Reshaping a nanobody against a RelE/ParE family toxin

The surface covered by this nanobody brought together a few beta strands, a glycine- and proline-containing loop, and the end of the target's chain. The target was a type II toxin-antitoxin system RelE/ParE family toxin from Polyangium. Every gain, loss and tie described here was estimated by computation rather than measured, as was every structure.

The target sequence: MRVELLSEARSELQAAAHWYDEQQPGLGDEFVGAVSRVIESVRKTPAAFPVWPGTEGGPTLIRRALVDRFPYAVAFEVHAECVLVLGIPHTRRHPLYWFKRAF

The starting nanobody: QVQLVESGGGLVQAGGSLRLSCAASGSIFSINIMGWYRQAPGKERELVAAIGIENGGTYYADSVKGRFTISRDNAKNTVYLQMNSLKPEDTAVYYCAARKEGEYPKYWGQGTQVTVSS

Predicted structure:
């Protein structure tokens, strides 16, 4: 199953990784590695992840996968032939600001 | 390969109502979301409302909640936007948009002008 990231999600990943490297050299690579592992788990068993709370009544089903060690999550949709990653938000920031990216 | 045709725009006084329609044709079998954007002069295009074609779930921008209702007629491949209690700030070109399952780019209609006079 193919995984695609929206450009906004790619930008969030890069910005967070850059910020982590500024705090400690090499931490950005650890962050990218943690996100990559979560995305691989999503690719293998996408339906195993829960629906993002508060999106159950919306026009598309959006799921949440938590990133280990880091306060980030992957927001994604599951389609017949791909997983579409809408965002990689920090869990303490404005929830669902990425929801509009679904459409 | 997907065409979206809007209708129902026009001039209306504040407090009035309009109903927009968007008919989809072409390779439409995998469209999973349809909805409406609007763009006022000098502003960015913003999402107004959306509806899931299979699940009927909806989204509304905060600025239109309680005033606008999106609905669908799957037999006609058409979505509607009922706009009530219109305000001058609702003045914009309204664009129908559709997304196919598993695809990133949206399809767009040509737009229909809605003008709300005070």
């Amino acid at each position: 199953m193919r995984v695609e990231l929206l450009s906004e999600a790619r930008s969030e990943l890069q910005a967070a990784a850059h910020w982590y490297d500024e705090q400690q050299p090499g931490l950005g690579d650890e962050f990218v590695g943690a996100v990559s592992r979560v995305i691989e788990s999503v690719r293998k068993t996408p339906a195993a992840f829960p629906v993002w709370p508060g999106t159950e009544g919306g026009p598309t089903l959006i799921r949440r996968a938590l990133v280990d060690r880091f306060p980030y999550a992957v927001a994604f949709e599951v389609h017949a032939e791909c997983v579409l990653v809408l965002g990689i938000p920090h869990t303490r920031r404005h929830p669902l600001y990425w929801f509009k990216r679904a459409f | 390969q997907v065409q979206l045709v809007e209708s129902g725009g026009g001039l209306v006084q504040a407090g009035g109502s309009l109903r927009l329609s968007c008919a989809a044709s072409g390779s439409i079998f995998s469209i999973n979301i349809m909805g409406w954007y609007r763009q006022a002069p000098g502003k960015e295009r913003e999402l107004v409302a959306a509806i899931g074609i299979e699940n009927g779930g909806t989204y509304y921008a905060d600025s239109v909640k309680g005033r606008f209702t999106i609905s669908r007629d799957n037999a006609k491949n058409t979505v509607y936007l009922q706009m009530n209690s219109l305000k001058p700030e609702d003045t914009a070109v309204y664009y129908c948009a559709a997304r196919k399952e598993g695809e990133y780019p949206k399809y767009w209609g040509q737009g229909t002008q809605v003008t709300v006079s005070s």

Numbering runs sequentially along each chain, not by an antibody scheme. All swaps were in the binder, and each trial was compared with the current lead, initially the starting nanobody.

Trial 1, G52Y/T58I in CDR2, was computed to be highly unfavorable. Binder G52 had grazed target P59, and binder T58 had shared a backbone hydrogen bond with target G57. The variant could not be placed reliably. A tyrosine may not fit where glycine sat, but the two swaps were not separated.

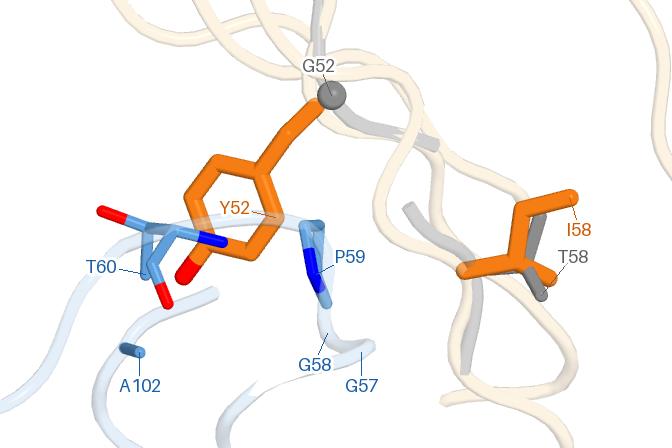
G52Y/T58I is overlaid on the earlier pose near target G57, P59 and T60, with old side chains gray, new ones orange and target residues blue. Throughout, dashed lines are the polar contacts of just the one model drawn; the text goes by what most predictions agree on, which may be fewer bonds.

In trial 2, T58S left predicted affinity about level. Serine kept the hydrogen bond to target G57. That bond joined two backbones, which probably explains why threonine's methyl group was dispensable. The lead kept threonine.

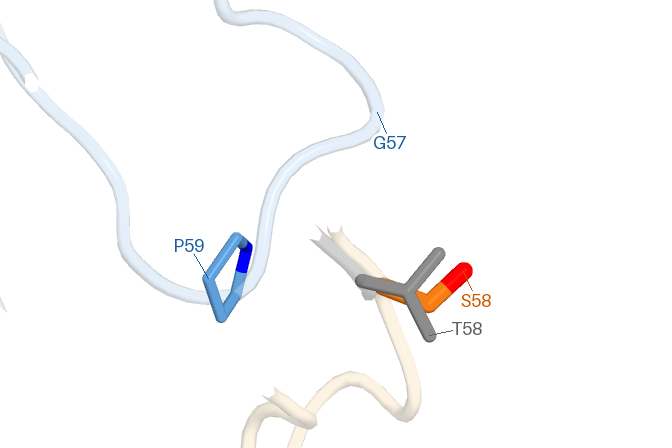
T58S is shown with target G57 and P59.

Trial 3 made G57A in CDR2, and computed binding went down. The glycine had brushed target G57, G58 and P59. Alanine rested against target G58, but binder T58 lost its backbone hydrogen bond, and binder A97 and R99 lost their packing with target F103. The added methyl apparently disturbed the way the two loops met.

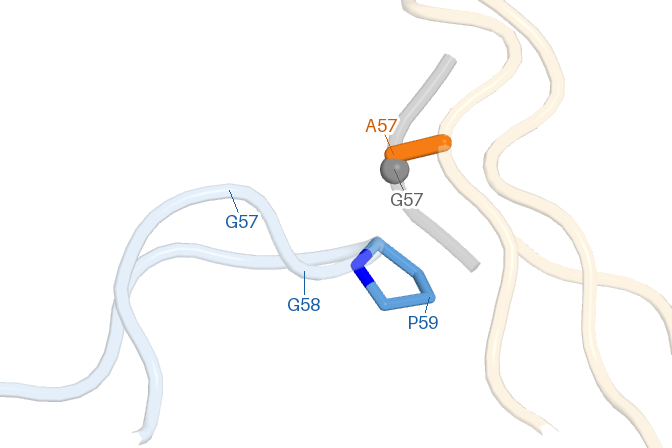
Binder G57A is shown beside target G57, G58 and P59.

With G52A in trial 4, predicted affinity fell steeply. The light contact with target P59 gave way to a complex too uncertain to interpret. This swap stood alone and added only a methyl group, suggesting that the position needs either glycine's small size or its backbone freedom.

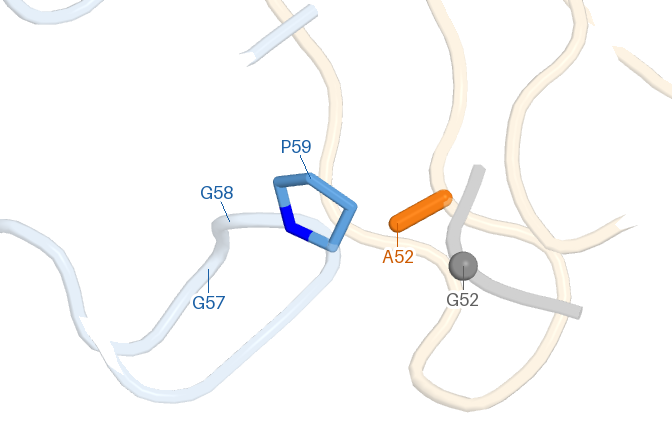
G52A is shown with target G57, G58 and P59.

Trial 5, E101D in CDR3, was computed to be neutral. Glutamate had lain against target H79 and hydrogen-bonded to the backbone of target A80. The shorter aspartate stayed against H79 and bonded to it instead, seemingly an even exchange. It was not adopted.

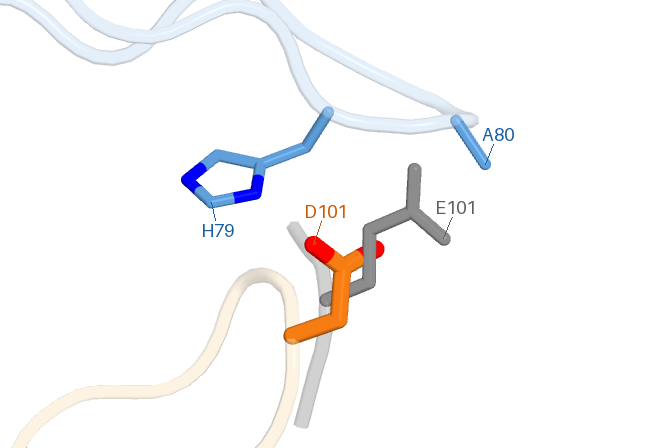
E101D is shown with target H79 and A80.

Next door, G102S in trial 6 made little difference to computed binding. The glycine's backbone hydrogen bond to target H79 disappeared, and serine only skimmed target R2, H79 and C82. Target F103 gained packing from binder Y59 while losing it from binder Y37, A97 and R99. The lead stayed unchanged.

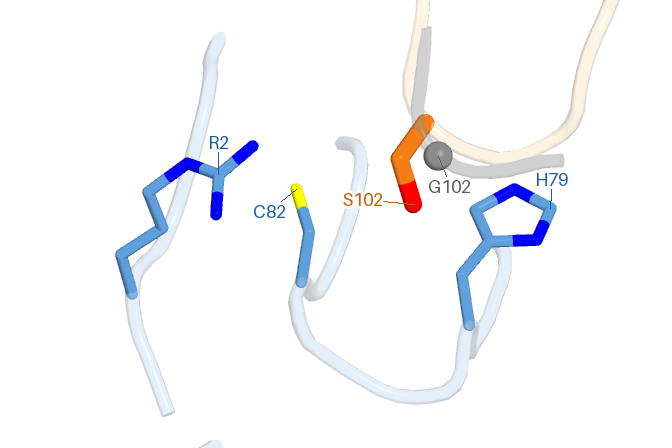
G102S is shown among target R2, H79 and C82.

Trial 7, I51V/G57A/G102F, was predicted to diminish binding greatly. Binder I51 and G57 had lightly touched the loop around target P59, and binder G102 had bonded to target H79. No dependable arrangement emerged afterward. G57A had been unfavorable alone, but the larger loss could not be assigned to any one swap.

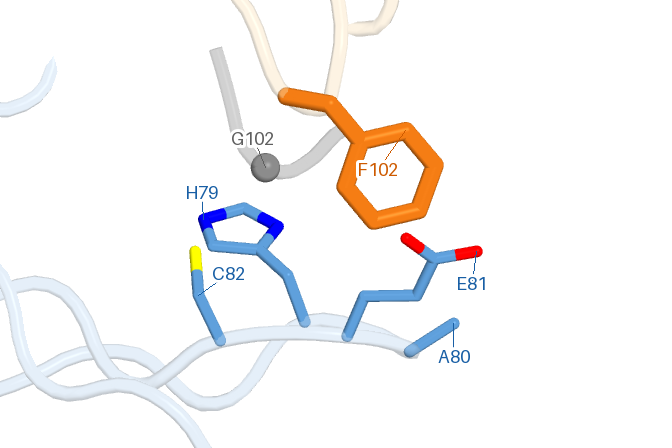
G102F is shown with target H79, A80, E81 and C82.

Trial 8 introduced I33Y in CDR1, and computed binding went far down. Isoleucine had nestled against target T60 and F103, bridging the loop and the chain's end. The tyrosine variant had no trustworthy placement, perhaps because its long, rigid side chain exceeded the room there.

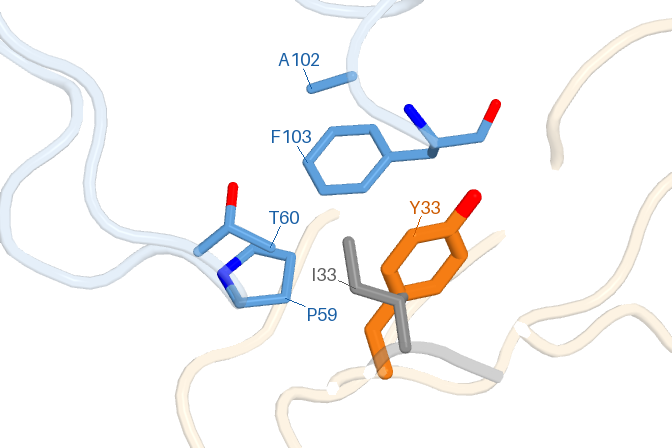
I33Y is shown with target P59, T60, A102 and F103.

For N32L in trial 9, also in CDR1, predicted affinity held steady. Asparagine had made glancing contact with target P59 and H79, and leucine did no more with target T60, E77 and H79. Packing around target F103 rearranged as in trial 6. Hydrophobic character alone seemed to offer little here, and the swap was not kept.

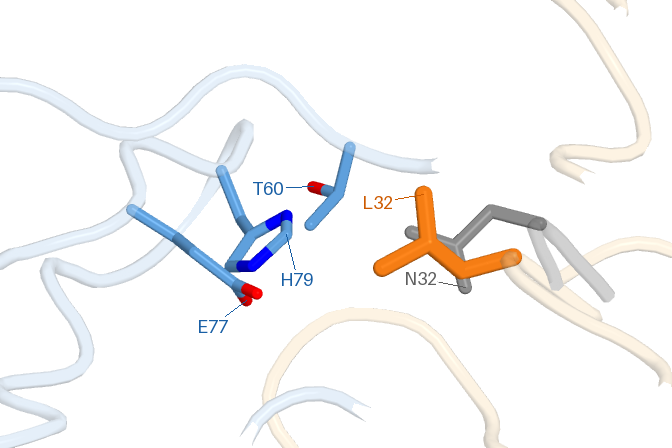
N32L is shown with target T60, E77 and H79.

Trial 10, M34L/G52L, was computed to be strongly unfavorable. Binder M34 in CDR1 had just reached target F103, as binder G52 had target P59, and the variant's position was unresolved. The result fitted a need for glycine at 52, although M34L was never tested alone.

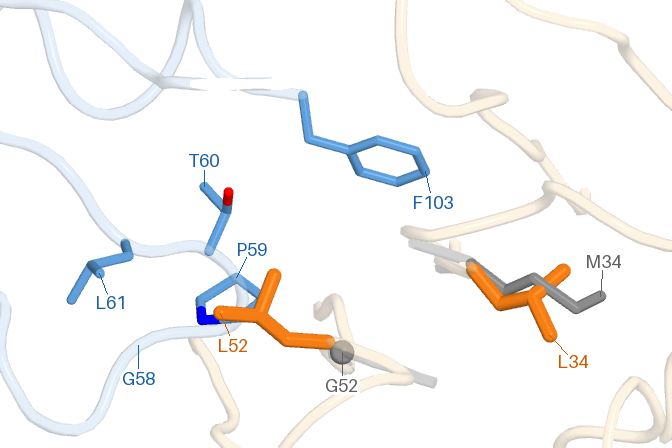
M34L/G52L is overlaid on the earlier pose near target G58, P59, T60 and F103.

In trial 11, G52Q/Y59K made predicted affinity fall sharply. Binder Y59 in CDR2 had lain against target P59 and F99, nonpolar surfaces well suited to an aromatic ring. No reliable complex remained to inspect. Losing that ring, crowding target P59 with glutamine, or both could have been responsible.

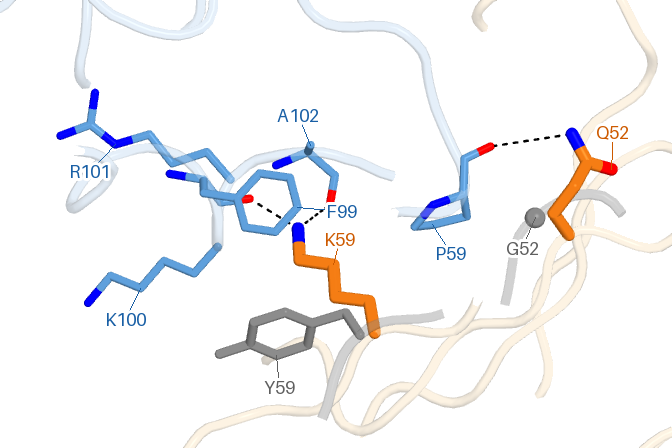
G52Q/Y59K is shown with target P59, F99 and K100.

Trial 12, I28V/E54R/P105E, was predicted to boost binding and became the current lead. These positions, one in each CDR, had no persistent contact with the target before or after. Target F103 gained binder Y59 as a packing partner and lost binder Y37, A97 and R99, but the same exchange had accompanied neutral results in trials 6 and 9. The contacts therefore did not explain the gain.

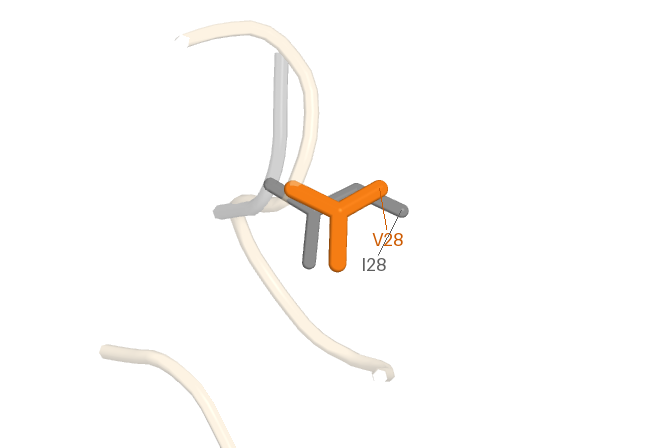
I28V is shown, with no target residue near enough to draw.

Trial 13 added I51L/G52T/E101V to that lead, and computed binding went down heavily. Threonine pressed against target P59, leucine lost isoleucine's faint contact with it, and valine gave up the packing and hydrogen bond that glutamate by then had with target H79. The binder shifted, picking up contacts with target P59, K100 and L84. Meanwhile, binder I33 left target T60, binder Y59 left target P59, and the backbone bond to target G57 broke. A side chain at 52 may have displaced the binder, though the other swaps could have contributed.

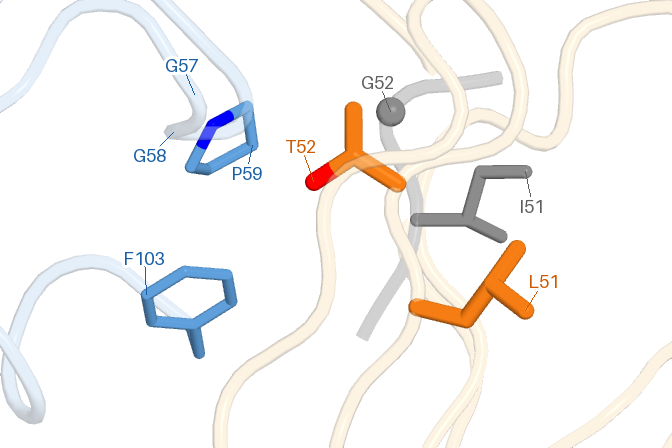
I51L/G52T is shown with target G57, G58, P59 and F103.

With E103Y in trial 14, predicted affinity rose, and the swap was carried forward. This CDR3 glutamate had only grazed target L84, and tyrosine lightly touched both target R2 and L84. Elsewhere, binder Y37 regained its packing with target F103, and binder L47 met target K100. With so little direct contact, the benefit may have come from a subtle reseating of the binder.

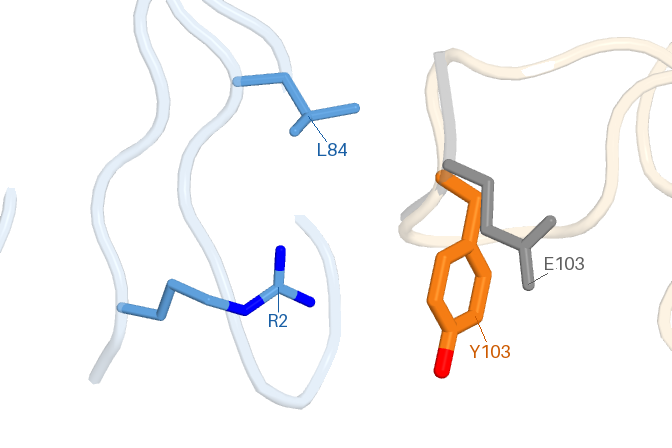
E103Y is shown with target R2 and L84.

Trial 15, A50K/Y59F in CDR2, was predicted to diminish binding severely. Binder A50 had sat against target F103, and binder Y59 against target P59, F99 and F103. The variant could not be positioned with confidence. A long, charged lysine beside target F103 seems the likelier problem, since Y59F preserved the ring, but neither swap was isolated.

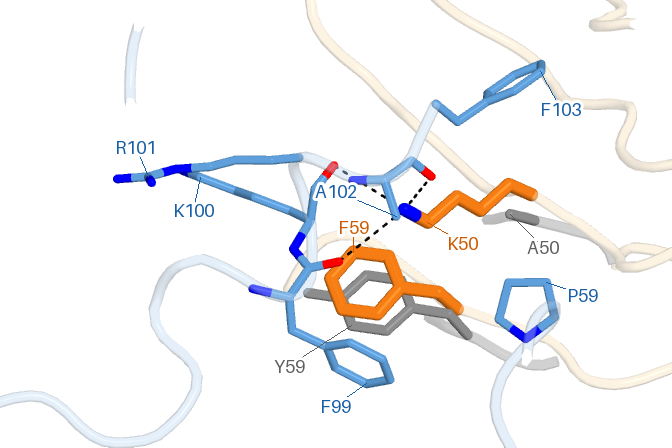
A50K/Y59F is shown with target P59, F99, K100 and F103.

Trial 16, N32F/K100L, was computed to be favorable, and both swaps entered the lead. Where asparagine had skimmed the surface, phenylalanine settled against target T60 and H79. Binder position 100 in CDR3 had no lasting target contact as either residue, while binder Y59 gained contact with target K100. Given leucine's neutral result at 32, a broad ring plausibly filled the space better, although K100L may share the credit.

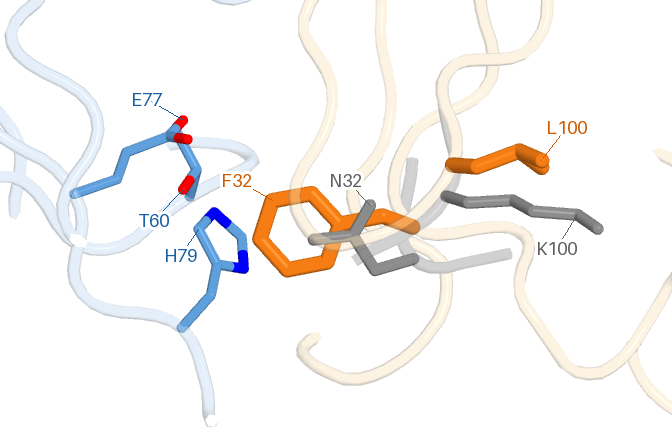
N32F/K100L is shown with target T60, E77 and H79.

In trial 17, Y104F in CDR3 sent computed binding up and was kept. Tyrosine had lain against target L6, L84 and L86 and hydrogen-bonded to the backbone of target V85. Phenylalanine gave up that bond, retained the leucine contacts and added target E4. Burying a hydroxyl means stripping away its water, and in this greasy patch the bond may not have repaid that cost.

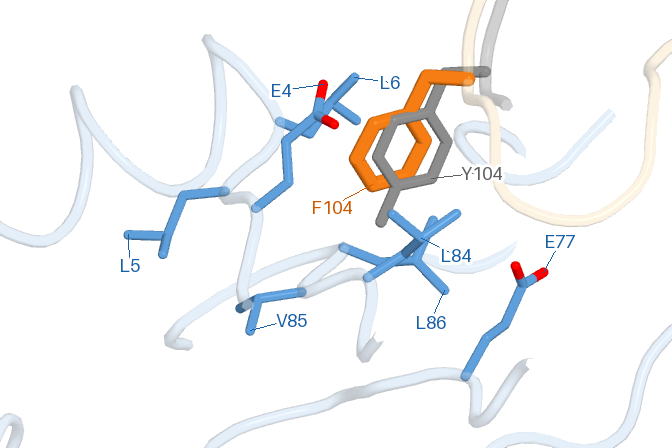
Y104F is shown with target E4, L6, L84, V85 and L86.

Trial 18 changed the same position with F104R, and predicted affinity fell. Arginine stayed against target L6, formed a salt bridge with target E8 and bonded to the backbone of target R101. However, it abandoned target E4, L84 and L86. Binder Y37 also lost its packing with target F103, and binder E101 its bond to target H79. The new polar contacts apparently could not replace a ring among the leucines.

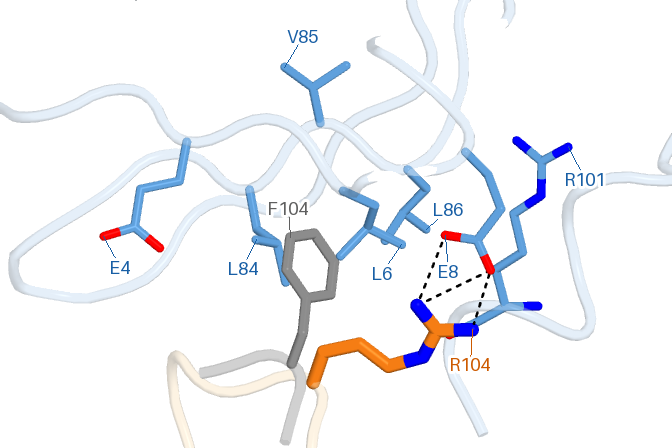
F104R is shown with target L6, E8, L84, L86 and R101.

The best design was thus the lead from trial 17, carrying I28V/N32F/E54R/K100L/E103Y/Y104F/P105E. Its predicted binding was far better than the starting nanobody's, and its interface was modelled with confidence.

Its sequence: QVQLVESGGGLVQAGGSLRLSCAASGSVFSIFIMGWYRQAPGKERELVAAIGIRNGGTYYADSVKGRFTISRDNAKNTVYLQMNSLKPEDTAVYYCAARLEGYFEKYWGQGTQVTVSS

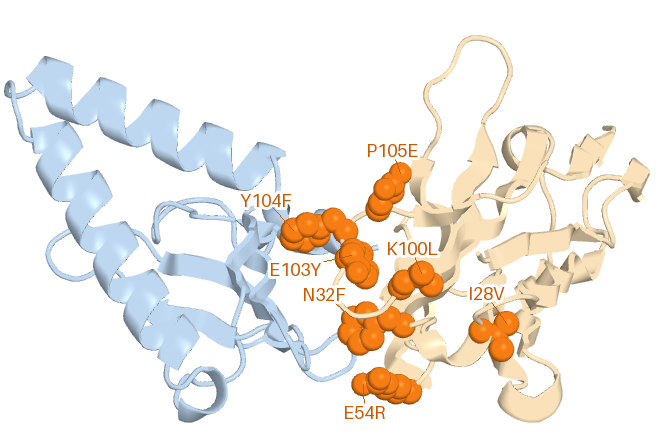
The whole final complex is shown with the target pale blue, the binder pale orange and side chains that differ from the start as orange spheres.

So what did this target want from a binder? The predictions favored a snug, largely nonpolar cradle for target F103, built from binder I33, Y37, L47, a small A50 and an aromatic Y59, with binder Y37 and K106 bonding to its backbone. They favored a close approach to the target's loop, with glycines at binder 52 and 57 and hydrogen bonds from binder N55 and T58 to the backbones of target G58 and G57, respectively.

Along the strands, they favored phenylalanine over tyrosine or arginine at binder 104, against target L6, L84 and L86. They also preferred tyrosine to glutamate at binder 103, and probably a ring at binder 32 against target T60 and H79. Binder R99 supplied a salt bridge to target E77, and either acidic residue at binder 101 could partner target H79. The changes to avoid, on these predictions, were replacing binder G52 or G57, enlarging binder I33 to tyrosine, trading the ring at binder 104 for a charge and, less certainly, putting lysine at binder 50 or 59.